# Shaping a minibinder against an Actinoplanes Rv2525c-like protein

The surface this binder covers combines loops and helices. Aromatic side chains offer places to pack, while a neighbouring patch mixes arginines with acidic residues. It belongs to the Rv2525c-like glycoside hydrolase-like domain-containing protein from Actinoplanes.

Target sequence, possibly a single domain: MALSVFDRGIDYAGFRPHPITGPAAHGAKFVIRYSAGVGNTRHTTQWKLCGRDELHRLLRAGYDVIANSEWYESRVTEGAKAGTADGAADLAFWRERGLARGASIYVSWDEGQPDHHRHGRLAAYLAAYQRALNGHYHVDLYAGDVAIADMRARGLIRYGWRAMADAWSDNGHFFKPGADWRDHAAKVRQVSAAHLWQNGNRWFEGQADEDVILRLPVGSHREAASAGHPSLRPDPVR

Starting minibinder, 77 residues: MSLEEMAKILAEIILKEFRKEVNSNLKGKEAIQAFYKWFKKRYNEVVEYLKKLGYSESEIDHILDLFSELAYERLRQ

The predicted pose of the binder on its target:
Amino acid sequence: MALSVFDRGIDYAGFRPHPITGPAAHGAKFVIRYSAGVGNTRHTTQWKLCGRDELHRLLRAGYDVIANSEWYESRVTEGAKAGTADGAADLAFWRERGLARGASIYVSWDEGQPDHHRHGRLAAYLAAYQRALNGHYHVDLYAGDVAIADMRARGLIRYGWRAMADAWSDNGHFFKPGADWRDHAAKVRQVSAAHLWQNGNRWFEGQADEDVILRLPVGSHREAASAGHPSLRPDPVR
Amino acid sequence: MSLEEMAKILAEIILKEFRKEVNSNLKGKEAIQAFYKWFKKRYNEVVEYLKKLGYSESEIDHILDLFSELAYERLRQ
């Protein structure tokens, strides 16, 4: 099932609410699931990680799947050594789960502080993370619009996933009572370069966050699998 | 015993302990949120228990997935 602009999905890190009840029952078309870099082996992260067979179960249930990596909110600003270690750990993690070659892994910067010194360390992290993926996956970024735009301008990511943190929120673009969520998504698309938007709406009594596709492709499992790596390329690499 | 039967047993045991330890009359959203926070701290213990019973990592992942659905449905009622 192909994704479309403004399709909705969910991301969750824990209790595993109801993604296996199928997208038709809840309207979700994709699920974003977690790894944690070197944190993949930490006791404190185990409860949020994508399960060993979960990717396959989600695909069978009709969802597309998008990979994320988040240990802690500022991990990705710790420079090249951290990027190398996390990229190697996540390469192993996602291969074990069967994520299609050529898919994206979105690493997470969940802080909103504009700090050009940390942009340099973020850039070093991303470059090292990408090298550690050894051409198997592509690193992309969950962050605020300013960081996404900067890393895209540097050629370090292809796609952005706009975070819902208050510092990143665009003038109350969470759902408002009575508003059509598509109208909000269209406004965000006009001002954000991101491909995915975590909009602040929640599903399953608060256990999952809602995400909206602003632009395609997003680097999902099915996009990579159906294109057949290396055919998941809009243009040849430069 | 099927993985579904094990998930049912696990849900009964874990939810009983939750209600006992949290001493909660919470329902719906509040119960689910309280359970999420409480169970997060016990996740590794449950995994180790299932390993001691002889389940593989794949089987444990499946049991926990079924367990999560059962727990959610019971707590939202």

Every structure here is a prediction, and each binding outcome is inferred from those models without measurement.

The binder uses its second and third helices to span the target from F15 and E205, past W47, to R52 and R57. Each round alters the baseline, the best design so far. Changes always refer to binder residues.

## Round 1: F35Y and D61E

With F35Y in helix 2 and D61E in helix 3, predicted binding is essentially unchanged. The tyrosine loses the phenylalanine's packing against target F15. The longer acid keeps a salt bridge to target R57 but gives up the one to R16. Neither change is kept.

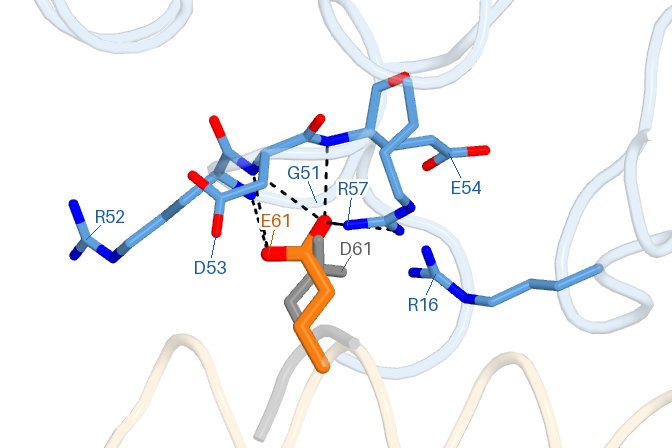
D61E, with the old side chain gray, the new one orange, and target residues including R16, D53 and R57 blue. Throughout, dashed lines are the polar contacts of just the one model drawn; some don't hold up in repeat predictions, and the text doesn't count them.

## Round 2: S68E

S68E, in helix 3, sends computed binding sharply down. The serine lies against target F15 and R16, whereas the variant cannot be placed reliably. The site probably lacks room for a long, charged side chain. Serine stays.

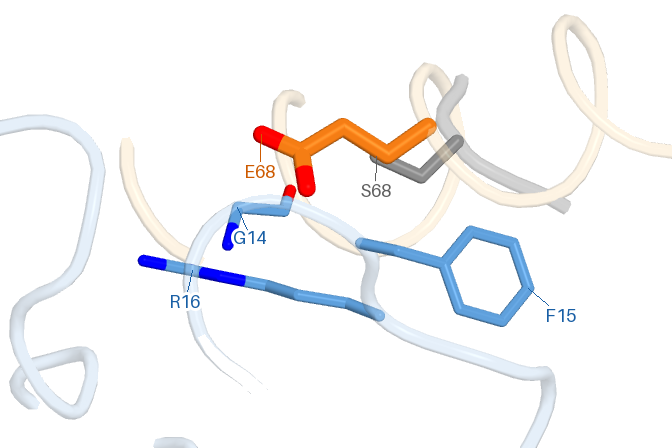
S68E beside target G14, F15 and R16.

## Round 3: I32E and Y72R

After I32E and Y72R, predicted binding is greatly reduced. In the baseline, I32 rests on target E205 and Q207, while Y72 meets target F15, H18 and F204 and hydrogen-bonds to E205. No dependable complex emerges, and the pair is dropped. An acid facing E205, the missing aromatic ring, or both could be responsible.

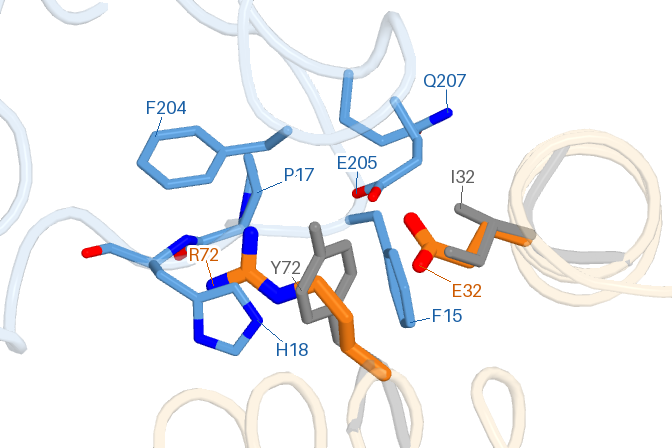
I32E and Y72R overlaid on the baseline pose, near target F15, F204, E205 and Q207.

## Round 4: K29Y and Y36V

Computed binding goes down steeply with K29Y and Y36V, both in helix 2. Baseline K29 touches target E205, and Y36 covers target F15 and Q207. The variant's position is uncertain, and it is discarded. Valine may be too short to replace the ring, though losing a positive charge near E205 could also matter.

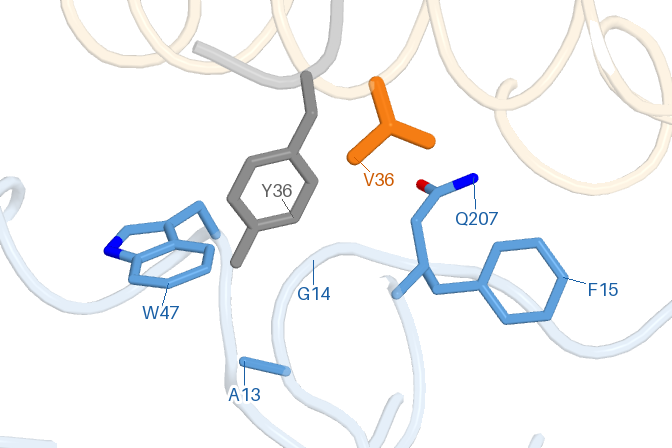
Y36V with target F15, W47 and Q207.

## Round 5: N44H and D65E

N44H and D65E together improve predicted binding. In helix 2, the asparagine hydrogen-bonds to the backbone of target H43, while histidine bonds to both H43 and Q46. In helix 3, glutamate preserves the salt bridge to target R57, although it leaves I20 and approaches the like-charged E54. Nearby, binder H62 gains contact with R57, and binder D61 loses its bonds to target R16. Either change may contribute, and both enter the baseline.

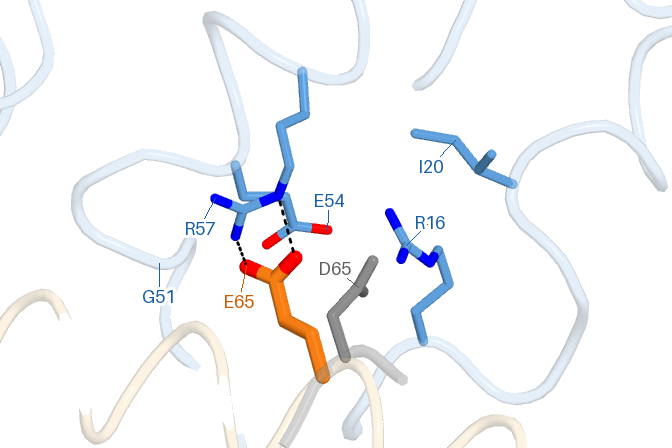
D65E among target R16, I20, E54 and R57.

## Round 6: E57A

With E57A in helix 3, computed binding goes up. Alanine gives up the glutamate's salt bridge to target R52 but still packs against that residue. The contacts do not explain the gain, although exposed salt bridges often contribute little because water already solvates both charges well. A57 is carried forward.

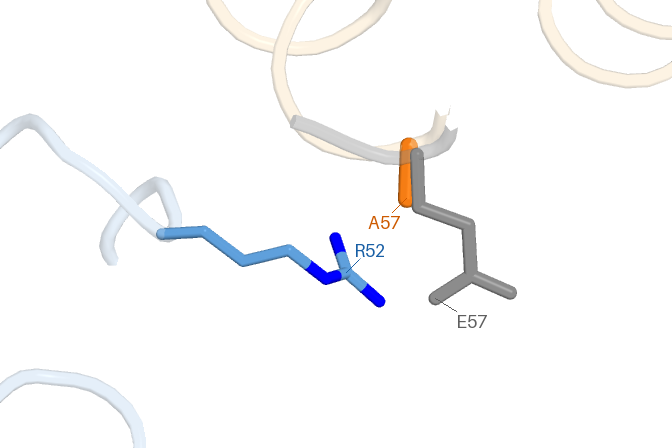
E57A next to target R52.

## Round 7: E65D

E65D restores the original aspartate, and predicted binding is strongly reduced. The shorter acid still pairs with target R57 and even adds a salt bridge to R16, so the contacts offer no clear reason. This isolated change does show that the predictions prefer glutamate in the present baseline, which keeps E65.

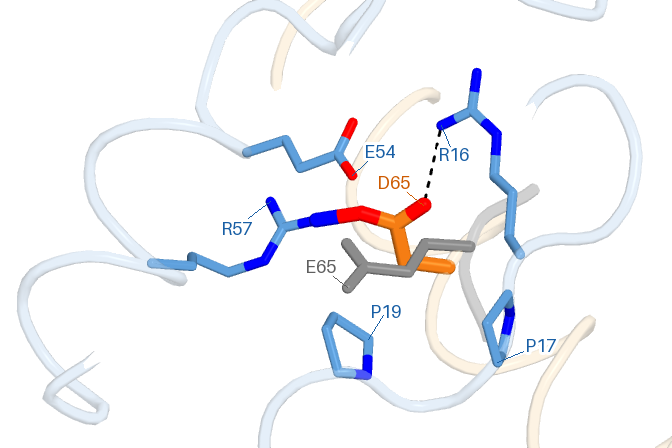
E65D with target R16, E54 and R57.

## Round 8: K29V and Y72W

Combining K29V with Y72W drives computed binding far down. Valine still touches target E205, and tryptophan reproduces the tyrosine's contacts with F15, F204 and E205, hydrogen bond included. Binder R76 even gains a salt bridge to E205. Nothing in these contacts accounts for the loss, and the baseline stands.

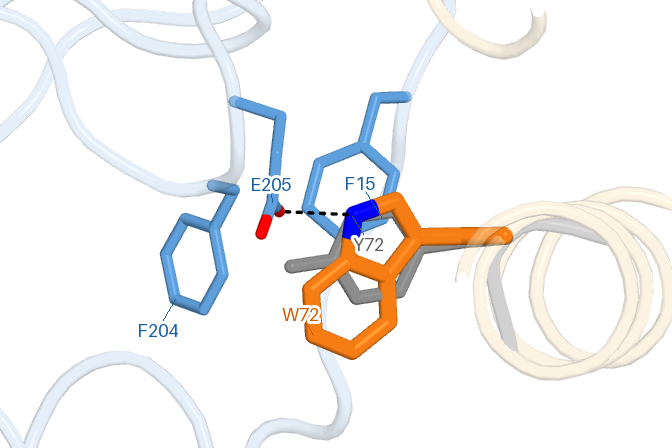
Y72W beside target F15, F204 and E205.

## Round 9: K29Y and E65P

Predicted binding is much reduced by K29Y and E65P. Tyrosine maintains the lysine's contact with target E205, but proline only grazes R16, H18 and R57. The salt bridge to R57 disappears, as does binder H62's packing there. Losing the acid is a plausible cause, and proline may also distort helix 3. Both changes are set aside.

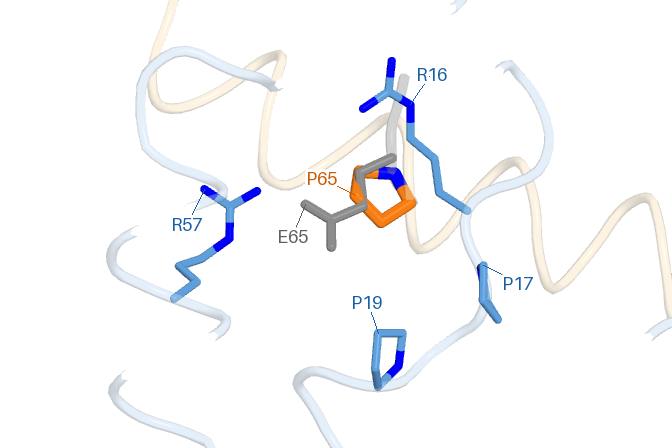
E65P near target R16, P17, P19 and R57.

## Round 10: Y36F and K40M

Y36F and K40M leave predicted binding about the same. Phenylalanine covers target G14, F15 and Q207 as tyrosine does, and methionine takes the lysine's place against W47. Elsewhere, binder Y72 loses its hydrogen bond to target E205. The ring at position 36 seems to matter more than its hydroxyl. The baseline is retained.

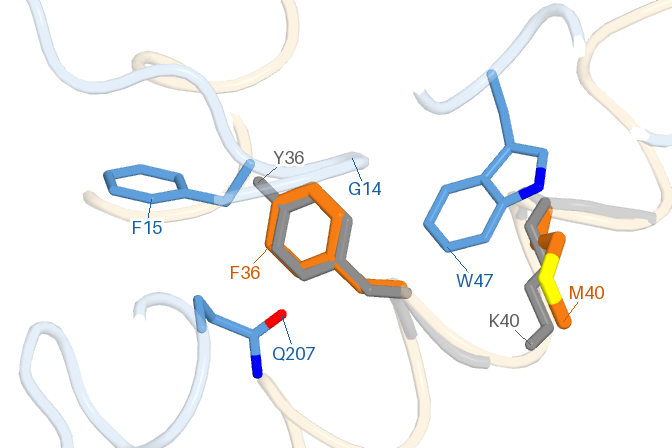
Y36F and K40M with target G14, F15, W47 and Q207.

## Round 11: H44Q and S68H

Under H44Q and S68H, computed binding goes down heavily. Glutamine stays against target H43 but lacks the hydrogen bond to Q46. Baseline S68 bonds to the backbone of target G14 and R16, and histidine retains only the G14 bond while packing against that glycine. Either loss could contribute, and neither change survives.

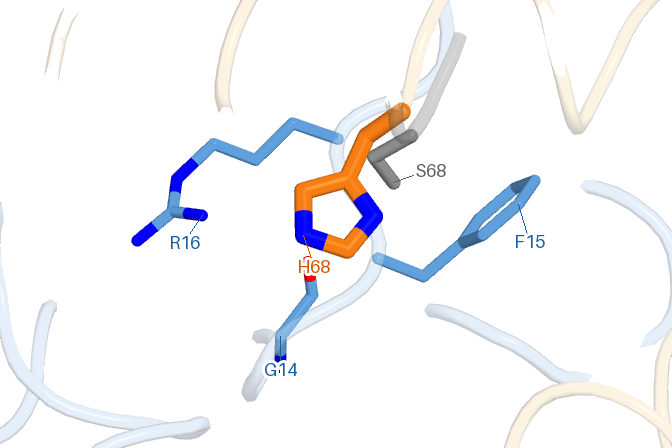
S68H alongside target G14, F15 and R16.

## Round 12: K29A and S68I

K29A with S68I greatly reduces predicted binding, and no credible bound arrangement appears. Alanine shortens the side chain that reaches target E205. Isoleucine puts a branched hydrocarbon where the serine bonds to the target backbone. This fits a cramped, polar site at position 68, although K29A may share the blame. The pair is rejected.

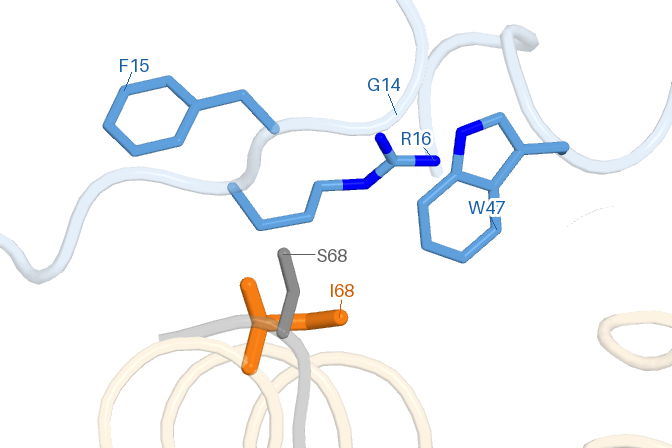
S68I amid target G14, F15, R16 and W47.

## Round 13: Y43K and R76G

Y43K and R76G take computed binding down by a wide margin. Baseline Y43, in helix 2, lies against target Q46 and W47, whereas R76, at the end of helix 3, only brushes target E205. The variant has no trustworthy pose and is not kept. Lost aromatic packing is the likelier cause, though glycine could also loosen the helix end.

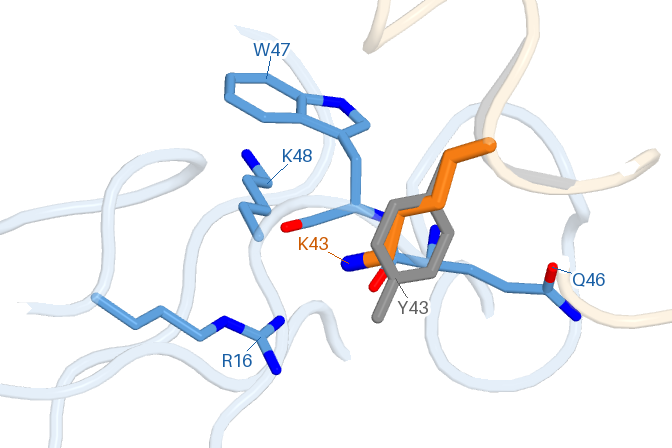
Y43K superimposed on the baseline pose, with target R16, Q46, W47 and K48.

## Round 14: A57P and S68P

With A57P and S68P, both in helix 3, predicted binding is reduced. P57 keeps the contact with target R52, while P68 exchanges the serine's hydrogen bonds for packing against target F15. Binder Y72 shifts from target F204 and E205 to Q207, suggesting that proline alters how the helix lies. The baseline remains.

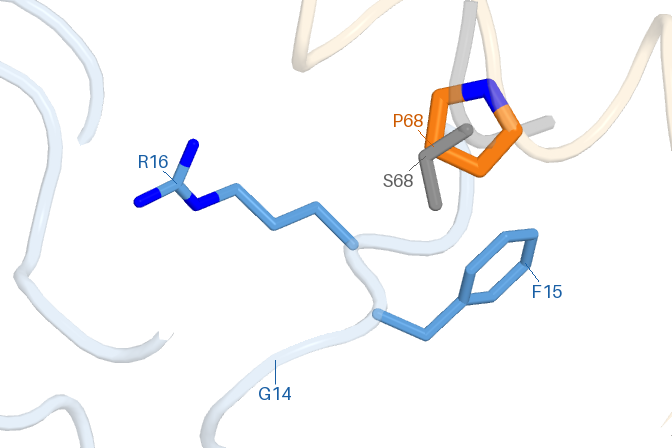
S68P by target G14, F15 and R16.

## Round 15: I32L and K40E

Computed binding goes up with I32L and K40E in helix 2. Leucine keeps the contacts with target E205 and Q207 and also reaches F15. E40 only skims target W47, on which the lysine rests in the baseline. Binder F35 now meets both F15 and W47, and binder Y36 trades target Q207 for A13. Fuller burial of the target's aromatic rings may explain the gain. Both changes are adopted, with their separate effects unresolved.

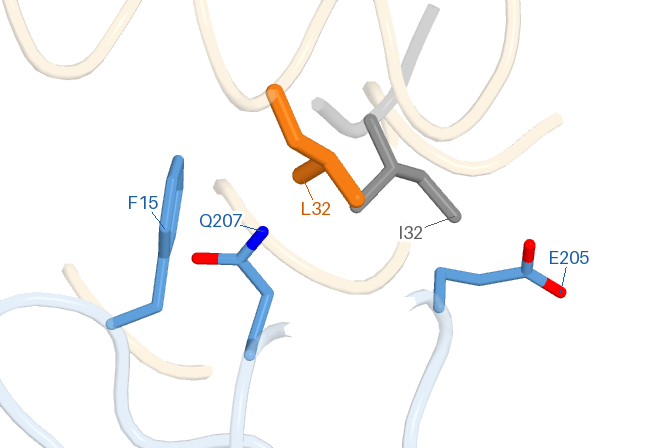
I32L facing target F15, E205 and Q207.

## Round 16: L32I and L75F

L32I and L75F leave predicted binding severely reduced. Both baseline leucines touch target F15, and neither replacement does. Binder F35 also withdraws from target F15 and W47. This supports the inference that enclosing F15 matters and depends on side-chain shape as well as hydrophobicity. The leucines stay.

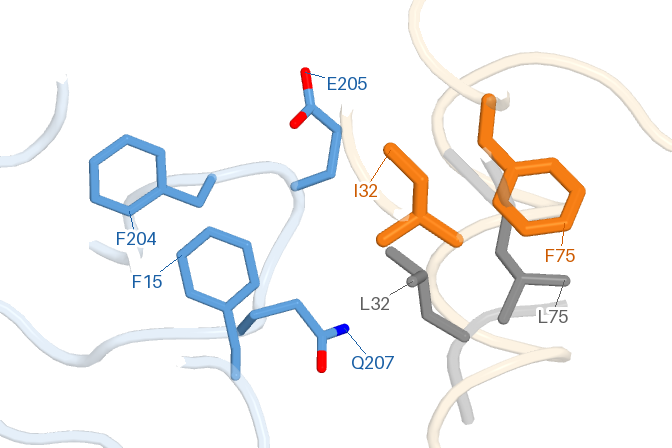
L32I and L75F with target F15, F204, E205 and Q207.

## The resulting design

The best design comes from round 15 and carries I32L, K40E, N44H, E57A and D65E. Its predicted binding is greatly improved over the start, and its interface is modelled with confidence.

Final sequence: MSLEEMAKILAEIILKEFRKEVNSNLKGKEALQAFYKWFEKRYHEVVEYLKKLGYSASEIDHILELFSELAYERLRQ

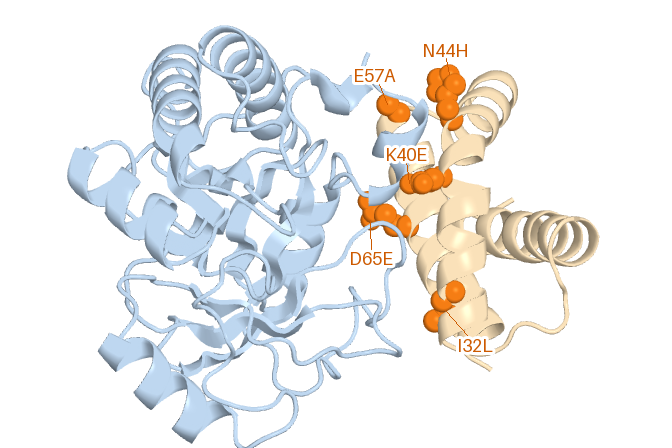
The final complex, with the target pale blue, the binder pale orange, and side chains that differ from the start as orange spheres.

## What this target wants from a binder

The predictions favor a nonpolar enclosure for target F15, built from binder L32, F35, Y36, A71, Y72 and L75. Target W47 is covered by aromatic rings at binder positions 35, 36, 39 and 43, and position 36 appears to accept phenylalanine as well as tyrosine. Position 68 suits a small, polar serine, which in the final model lies against target F15 and R16 and hydrogen-bonds to W47.

Around this core, the models favor glutamate at 65 to pair with target R57, alanine at 57 against target R52, and probably histidine at 44 to bond with target H43 and Q46.

They argue against bulk at 68 and aspartate at 65. On the less direct evidence of paired changes, they also discourage proline within helix 3, removal of the rings at 36, 43 or 72, and replacement of K29. An extra salt bridge is by itself a poor guide to better predicted binding on this surface.